The target was the LtfC/p132/Gp6 beta-sandwich domain-containing protein from Nocardiaceae.

Target sequence: MTSSDPGYLGYRPIIEPLTLTTGASFVQTIQPSSGGVFPAGTAIGIVLTDPSGNALGTWWATVTATSAMWTVPSITADSIPVNTRYTMLATFPTTPSTTYAWYEGAIVRT

Starting minibinder: GLKVDKSKPIYVQKGSSTKLLSAEELKNYEIVVSSESDQGPHILYVVRLKDKSGNFTFKLRFVEFKQ

Folding the sequences together gives this model.
Amino acid sequence: MTSSDPGYLGYRPIIEPLTLTTGASFVQTIQPSSGGVFPAGTAIGIVLTDPSGNALGTWWATVTATSAMWTVPSITADSIPVNTRYTMLATFPTTPSTTYAWYEGAIVRT
Amino acid sequence: GLKVDKSKPIYVQKGSSTKLLSAEELKNYEIVVSSESDQGPHILYVVRLKDKSGNFTFKLRFVEFKQ
């Protein structure tokens, strides 16, 4: 049964694999739609965890008003173990700050 | 729905590579929304660019702020 759910509390990230190509940098961009900007102080990070849920680190985007961009050197991206999972968290400079999970999933290496 | 300003350069993704397409290059593509996720204050979009031959080439990710 997948329809007419009366609702859920909170928000849900998009579940999608994050692809790493051996020998390549990880490069990813997210940008605001027309008429939008990232407020100054916006922080967007990809949190990497092992299968036990232990944090392996966070890859921070370079955030400007018009883009969030990751450029992770290949030596760093190649070091990510198999079975790593990620969650992308976006924190906005509201008072108090507000954090949303935008994407999550498995790492897929090619 | 999603509004994209094609008069400005846009970052696009192909595999693990990112490219900046100029406004002139963007005229050769149709923007097609492949997924949409409403997360309250934000709507997250995944879109693809469709070339004039009908082939999907690039993927883009947008966030729409509802305010």

All structures and changes in binding described here were predicted by computer, not measured.

## Variant 1: position 42

Swapping H to M at position 42 gave a predicted binder neither stronger nor weaker than the start, which remained the parent sequence. On binder strand 4, methionine lay against target F92, Y100 and W102 just as histidine had, suggesting that either could cover this aromatic patch.

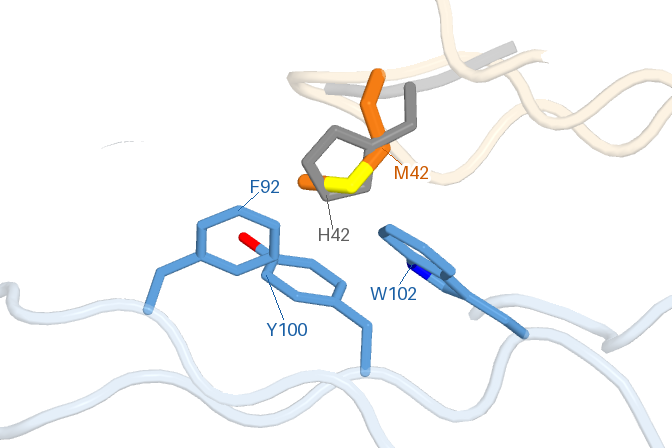
H to M at position 42 beside target F92, Y100 and W102, with the old side chain gray, the new one orange and target residues blue. In every panel, a dashed line is a polar contact in that particular model; the text follows the consensus of the predictions, so the two can differ.

## Variant 2: position 2

With L to I at position 2, the binder's modelled hold was unchanged, and the swap was not kept. Both of these similar side chains rested on target S33 from the binder's N-terminal loop.

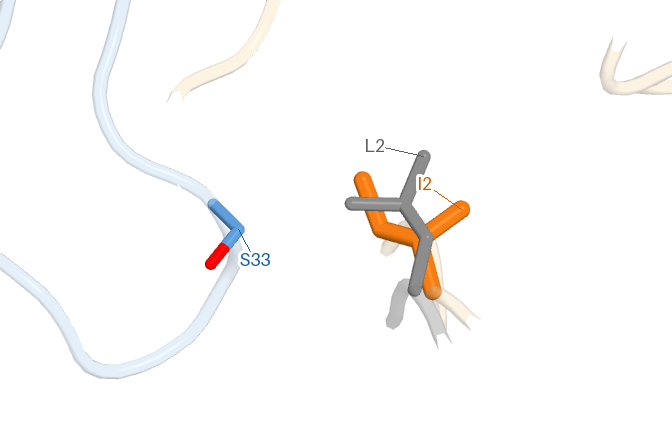
L to I at position 2, beside target S33.

## Variant 3: position 5

After D to H at position 5, predicted affinity held. The loop aspartate had only grazed target S34, whereas histidine leaned on it and added a backbone hydrogen bond. The extra contact brought no evident benefit, so the parent sequence stayed.

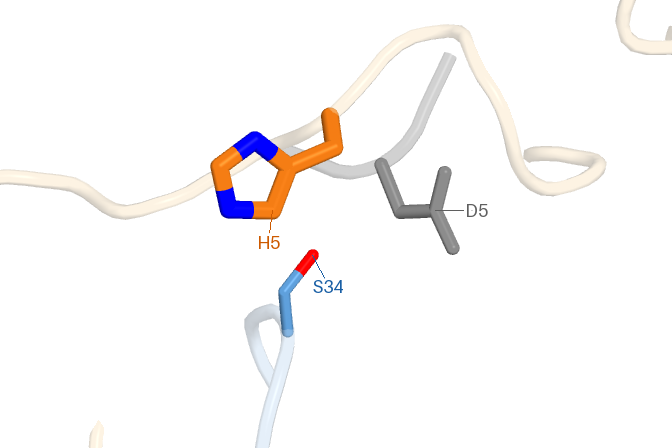
D to H at position 5, beside target S34.

## Variant 4: positions 10 and 65

Built with I to N at position 10 and F to L at position 65, this variant was the weaker predicted binder. Position 10, on strand 1, hardly reached target Q31 either way. On strand 5, leucine kept phenylalanine's contacts with target F38 and F92 but lost P32. Either swap could have been responsible.

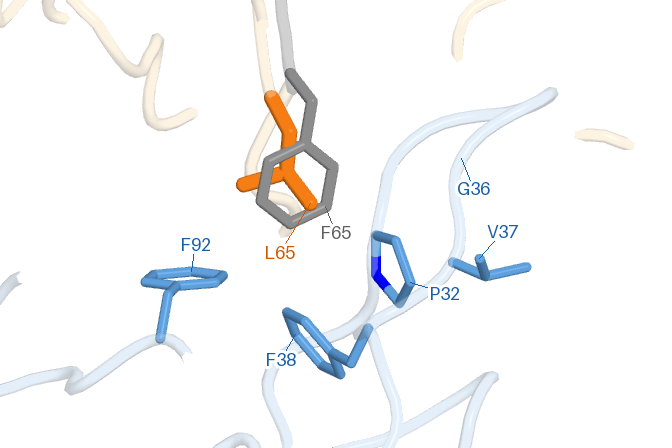
F to L at position 65, near target P32, F38 and F92.

## Variant 5: positions 60 and 65

With L to Y at position 60 and F to A at position 65, the modelled hold loosened. Position 60, on strand 5, still only brushed target Q31, while alanine gave up the ring's packing against target P32, F38 and F92. That loss was the likelier cause, though it was not isolated.

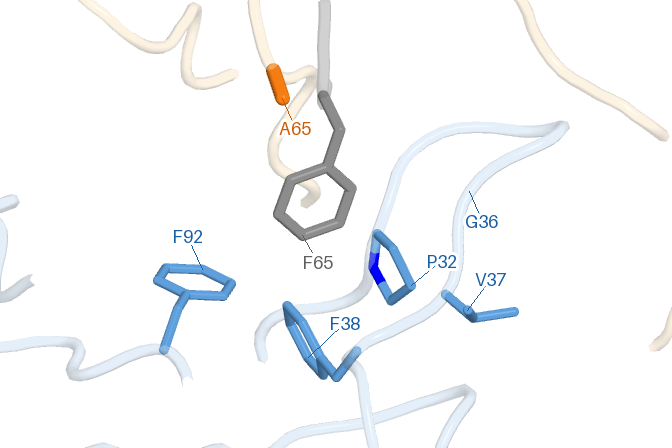
F to A at position 65, near target P32, F38 and F92.

## Variant 6: positions 44 and 65

After L to H at position 44 and F to Y at position 65, computed affinity held. On strand 4, histidine took over leucine's contacts with target I14, W102 and Y103. Tyrosine lost target P32 but stayed on F38 and F92 and hydrogen-bonded to the V37 backbone. An aromatic ring seemed to suit that spot, but neither swap was kept.

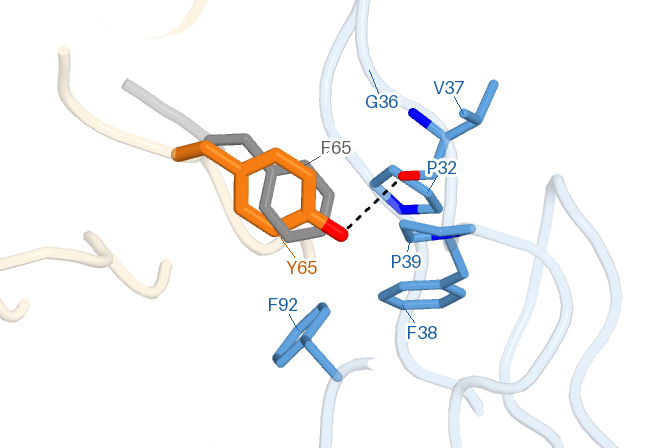
F to Y at position 65, near target P32, V37, F38 and F92.

## Variant 7: position 13

The variant with Q to N at position 13 was the stronger predicted binder and became the parent sequence. On strand 1, glutamine had hydrogen-bonded to target Q28 and the V27 backbone. Asparagine, one methylene shorter, lay against Q28 and bonded to the T29 backbone instead.

Nearby, binder G15 gained a backbone hydrogen bond to target Q28, and binder S16 reached target T21 and F26. The shorter amide may have let this region settle more snugly.

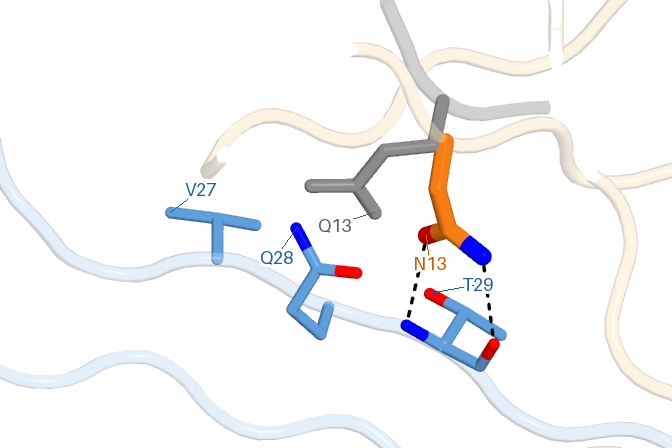
Q to N at position 13, beside target V27, Q28 and T29.

## Variant 8: positions 11 and 40

With Y to L at position 11 and G to S at position 40, the predicted hold loosened against the new parent sequence. Binder Y11, on strand 1, had spread across target T29, Q31, S67 and M69. Leucine kept only the T29 packing and the backbone hydrogen bond to Q31. The loop serine added a faint contact with target Y11. Losing the broad ring plausibly hurt, though losing glycine's flexibility could have too.

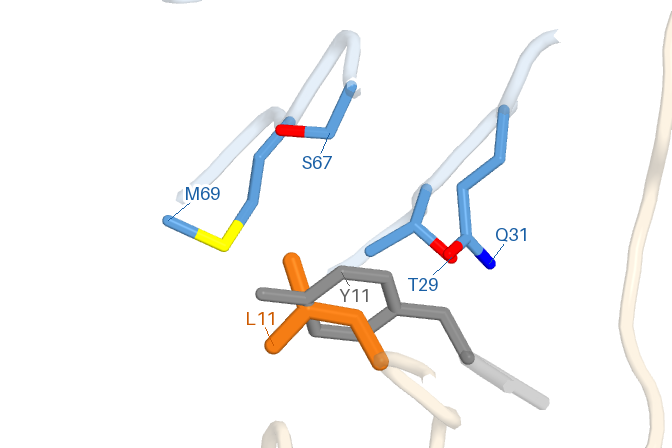
Y to L at position 11, near target T29, Q31, S67 and M69.

## Variant 9: position 42

As a result of H to P at position 42, predicted affinity decreased. Proline still touched target Y100 and W102 and picked up target Y11, but lost F92 and a hydrogen bond to W102. Since methionine had been tolerated earlier, the missing F92 contact or proline's distortion of the strand seemed likelier causes than the lost bond.

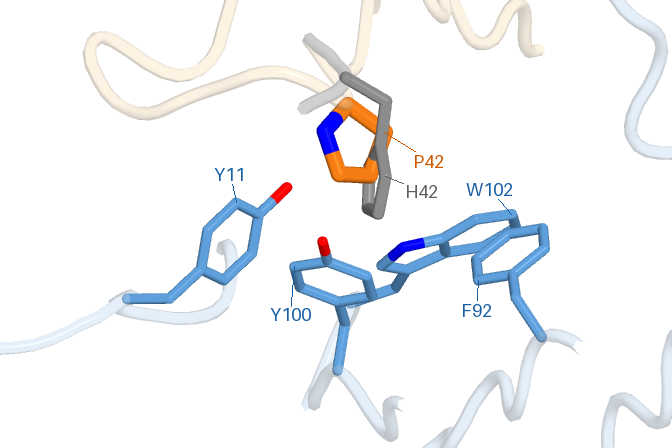
H to P at position 42, near target Y11, F92, Y100 and W102.

## Variant 10: position 10

Swapping I to T at position 10 produced a weaker predicted binder. Both residues scarcely met target Q31, so direct contacts did not explain it. Elsewhere, binder T18 lost its backbone pairing with target V27 and binder V46 left target I14, hinting at an indirect shift.

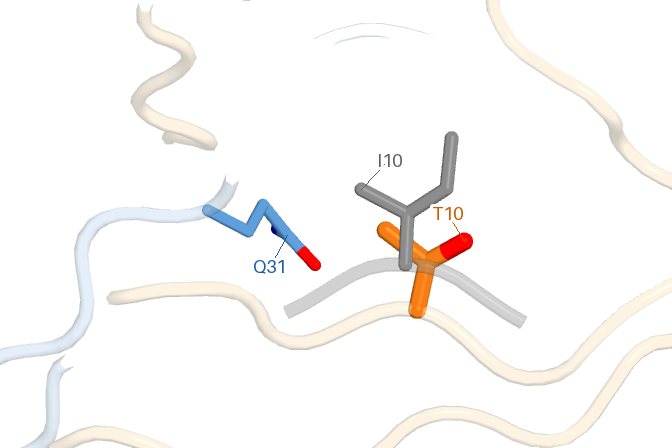
I to T at position 10, near target Q31.

## Variant 11: position 37

With S to F at position 37, the modelled grip slackened. The strand 3 serine had touched target I14 and hydrogen-bonded to the target R12 backbone. Phenylalanine kept only the I14 contact, and its bulk apparently could not make up for a well-placed hydroxyl.

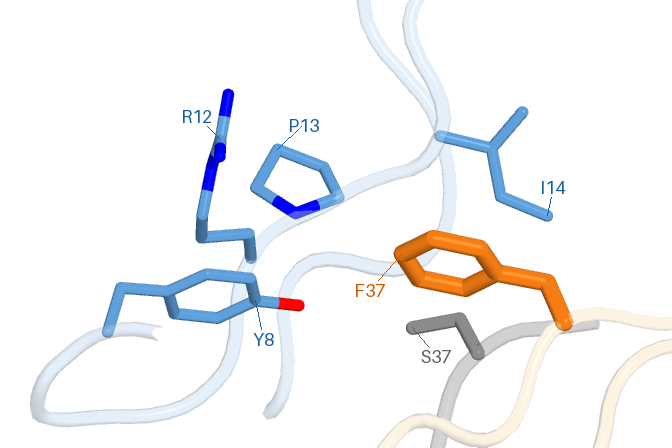
S to F at position 37, near target Y8, R12, P13 and I14.

## Variant 12: positions 3 and 65

After K to R at position 3 and F to V at position 65, computed affinity fell sharply. Either basic residue in the loop merely skimmed target S34. Binder F65 had covered target V37, F38 and F92, while valine reached only F38. That probably contributed, although the contacts did not explain the size of the drop.

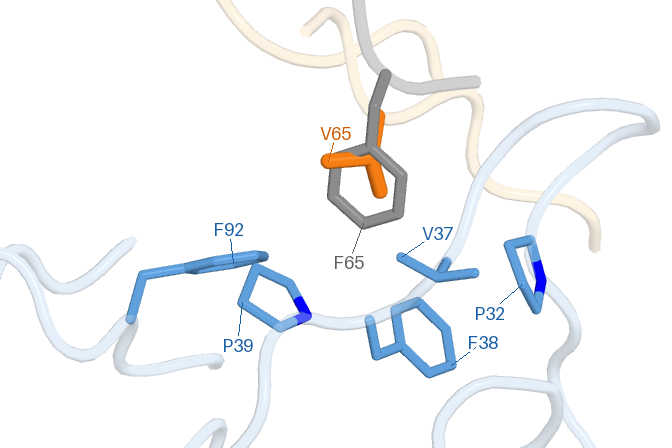
F to V at position 65, near target V37, F38 and F92.

## Variant 13: position 39

The variant with Q to M at position 39 was predicted to be neither stronger nor weaker, and was set aside. The loop glutamine had hydrogen-bonded to the backbones of target R12 and A101, whereas methionine lay against target I14 and W102. Nonpolar packing seemingly compensated for the bonds.

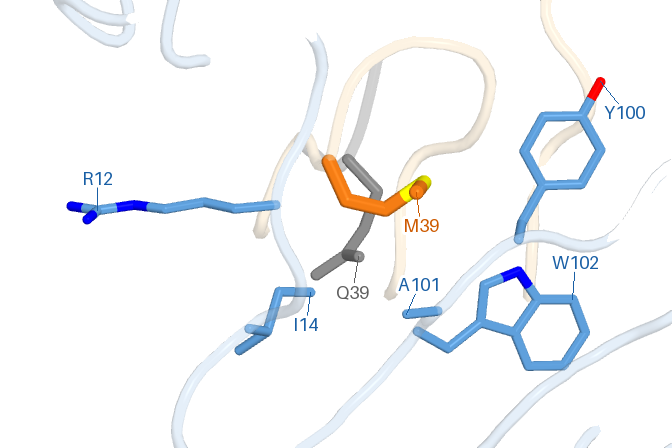
Q to M at position 39 near target R12, I14, A101 and W102, with the old binder laid onto the new pose.

## Variant 14: positions 44 and 45

With L to I at position 44 and Y to D at position 45, the predicted hold loosened. Isoleucine retained target I14 and W102 and added Y103, while position 45 stayed at the fringe of Y103. Those contacts offered little explanation. Aspartate is a poor strand former and may have unsettled strand 4.

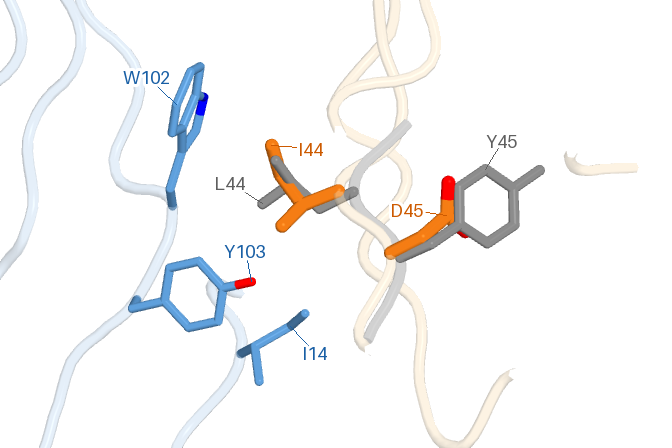
L to I at position 44 and Y to D at position 45, near target I14, W102 and Y103.

## Variant 15: position 66

As a result of K to G at position 66, modelled affinity decreased. Neither residue made lasting contact with the target, leaving the cause unclear. Glycine might have made the tail beside binder F65 too flexible.

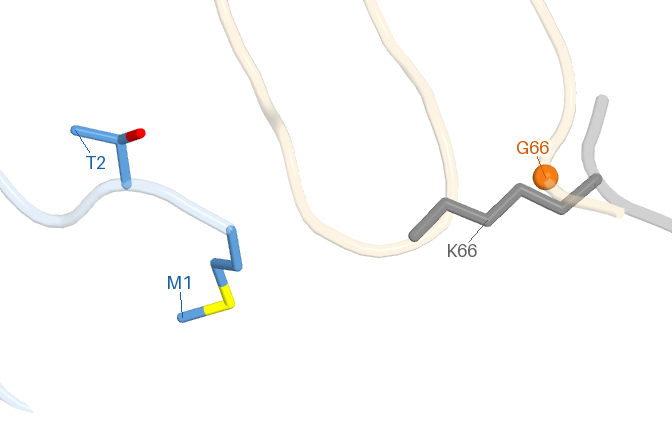
K to G at position 66, shown with target M1 and T2.

## Variant 16: positions 36 and 38

Combining E to Q at position 36 with D to L at position 38 gave a weaker predicted binder. Position 36 stayed off the target, and leucine added only a glancing contact with target M1 to an equally faint one with target Y11. Strand 3 lost two negative charges, but these contacts gave no clear reason for the result.

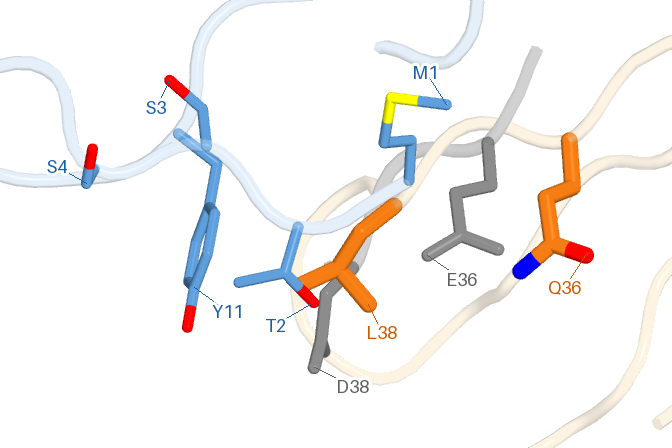
E to Q at position 36 and D to L at position 38, shown with target M1 and Y11.

## Variant 17: position 65

With F to N at position 65, the computed hold weakened. The small polar amide kept none of the ring's contacts with target V37, F38 and F92. As the only swap made alone here, it gave the cleanest evidence that this patch favored a large hydrophobic side chain.

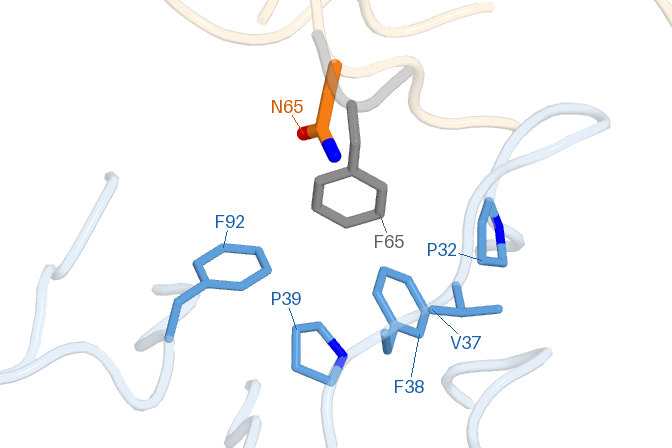
F to N at position 65, near target V37, F38 and F92.

## Variant 18: positions 37 and 38

After S to Y at position 37 and D to H at position 38, predicted affinity dropped. Tyrosine stayed on target I14 but forfeited the bond to the R12 backbone, and histidine lost aspartate's marginal contact with target Y11. The resemblance to the earlier phenylalanine swap pointed to position 37, without clearing position 38.

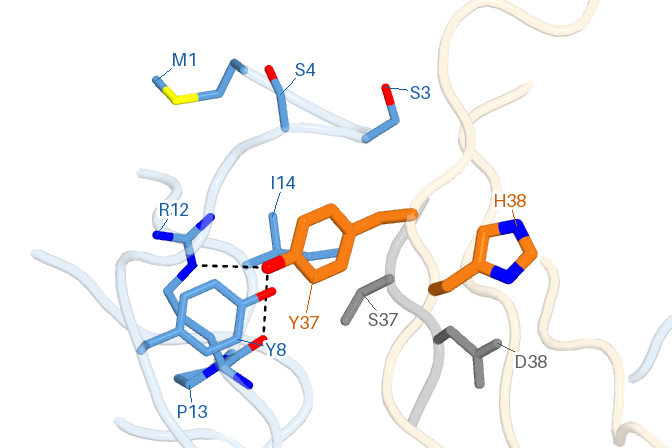
S to Y at position 37 and D to H at position 38, near target Y8, R12, P13 and I14.

## Variant 19: positions 43 and 60

Built from the parent sequence with I to T at position 43 and L to A at position 60, this variant was the stronger predicted binder, and both swaps were kept. Position 43, on strand 4, made no lasting target contact before or after, and alanine on strand 5 gained only a light touch on target Q31.

Elsewhere, binder N13 gained a hydrogen bond to target Q28, binder Q39 met target W102 and binder E64 met target S33, while binder G15 and S16 lost contacts. The benefit was presumably indirect and could not be assigned to either swap.

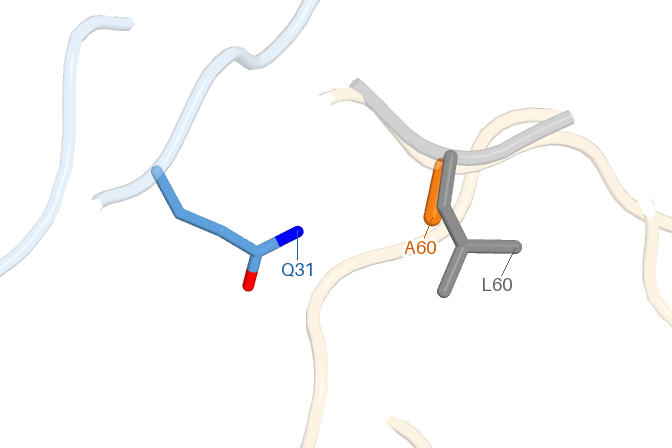
L to A at position 60, near target Q31.

## What the predictions favored

Variant 19 was the best overall and was predicted to bind far better than the start. It carried Q to N at position 13, I to T at position 43 and L to A at position 60.

Final sequence: GLKVDKSKPIYVNKGSSTKLLSAEELKNYEIVVSSESDQGPHTLYVVRLKDKSGNFTFKARFVEFKQ

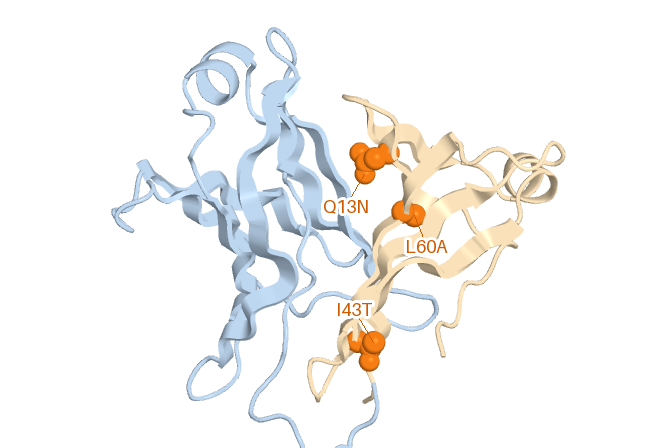
The final complex, with the target pale blue, the binder pale orange and side chains differing from the start as orange spheres.

The predictions favored a binder whose strand 5 paired with the backbone of target Q31 and S33 through binder R61 and V63, with R61 also forming a salt bridge to target E16. Those two positions were never varied. Beside them, position 65 did best with an aromatic ring against target F38 and F92, and every variant with a smaller residue there fared worse.

On strand 1, the models favored asparagine at 13 and probably a broad tyrosine at 11. Around target I14 and W102, they favored serine at 37 and accepted glutamine or methionine at 39 and histidine or methionine at 42, with binder L44 adding packing. Threonine at 43 and alanine at 60 helped as a pair.

The predictions argued against bulky rings at 37, proline at 42, threonine at 10 and glycine at 66. The last two were a warning that positions with little or no target contact were not necessarily free to change.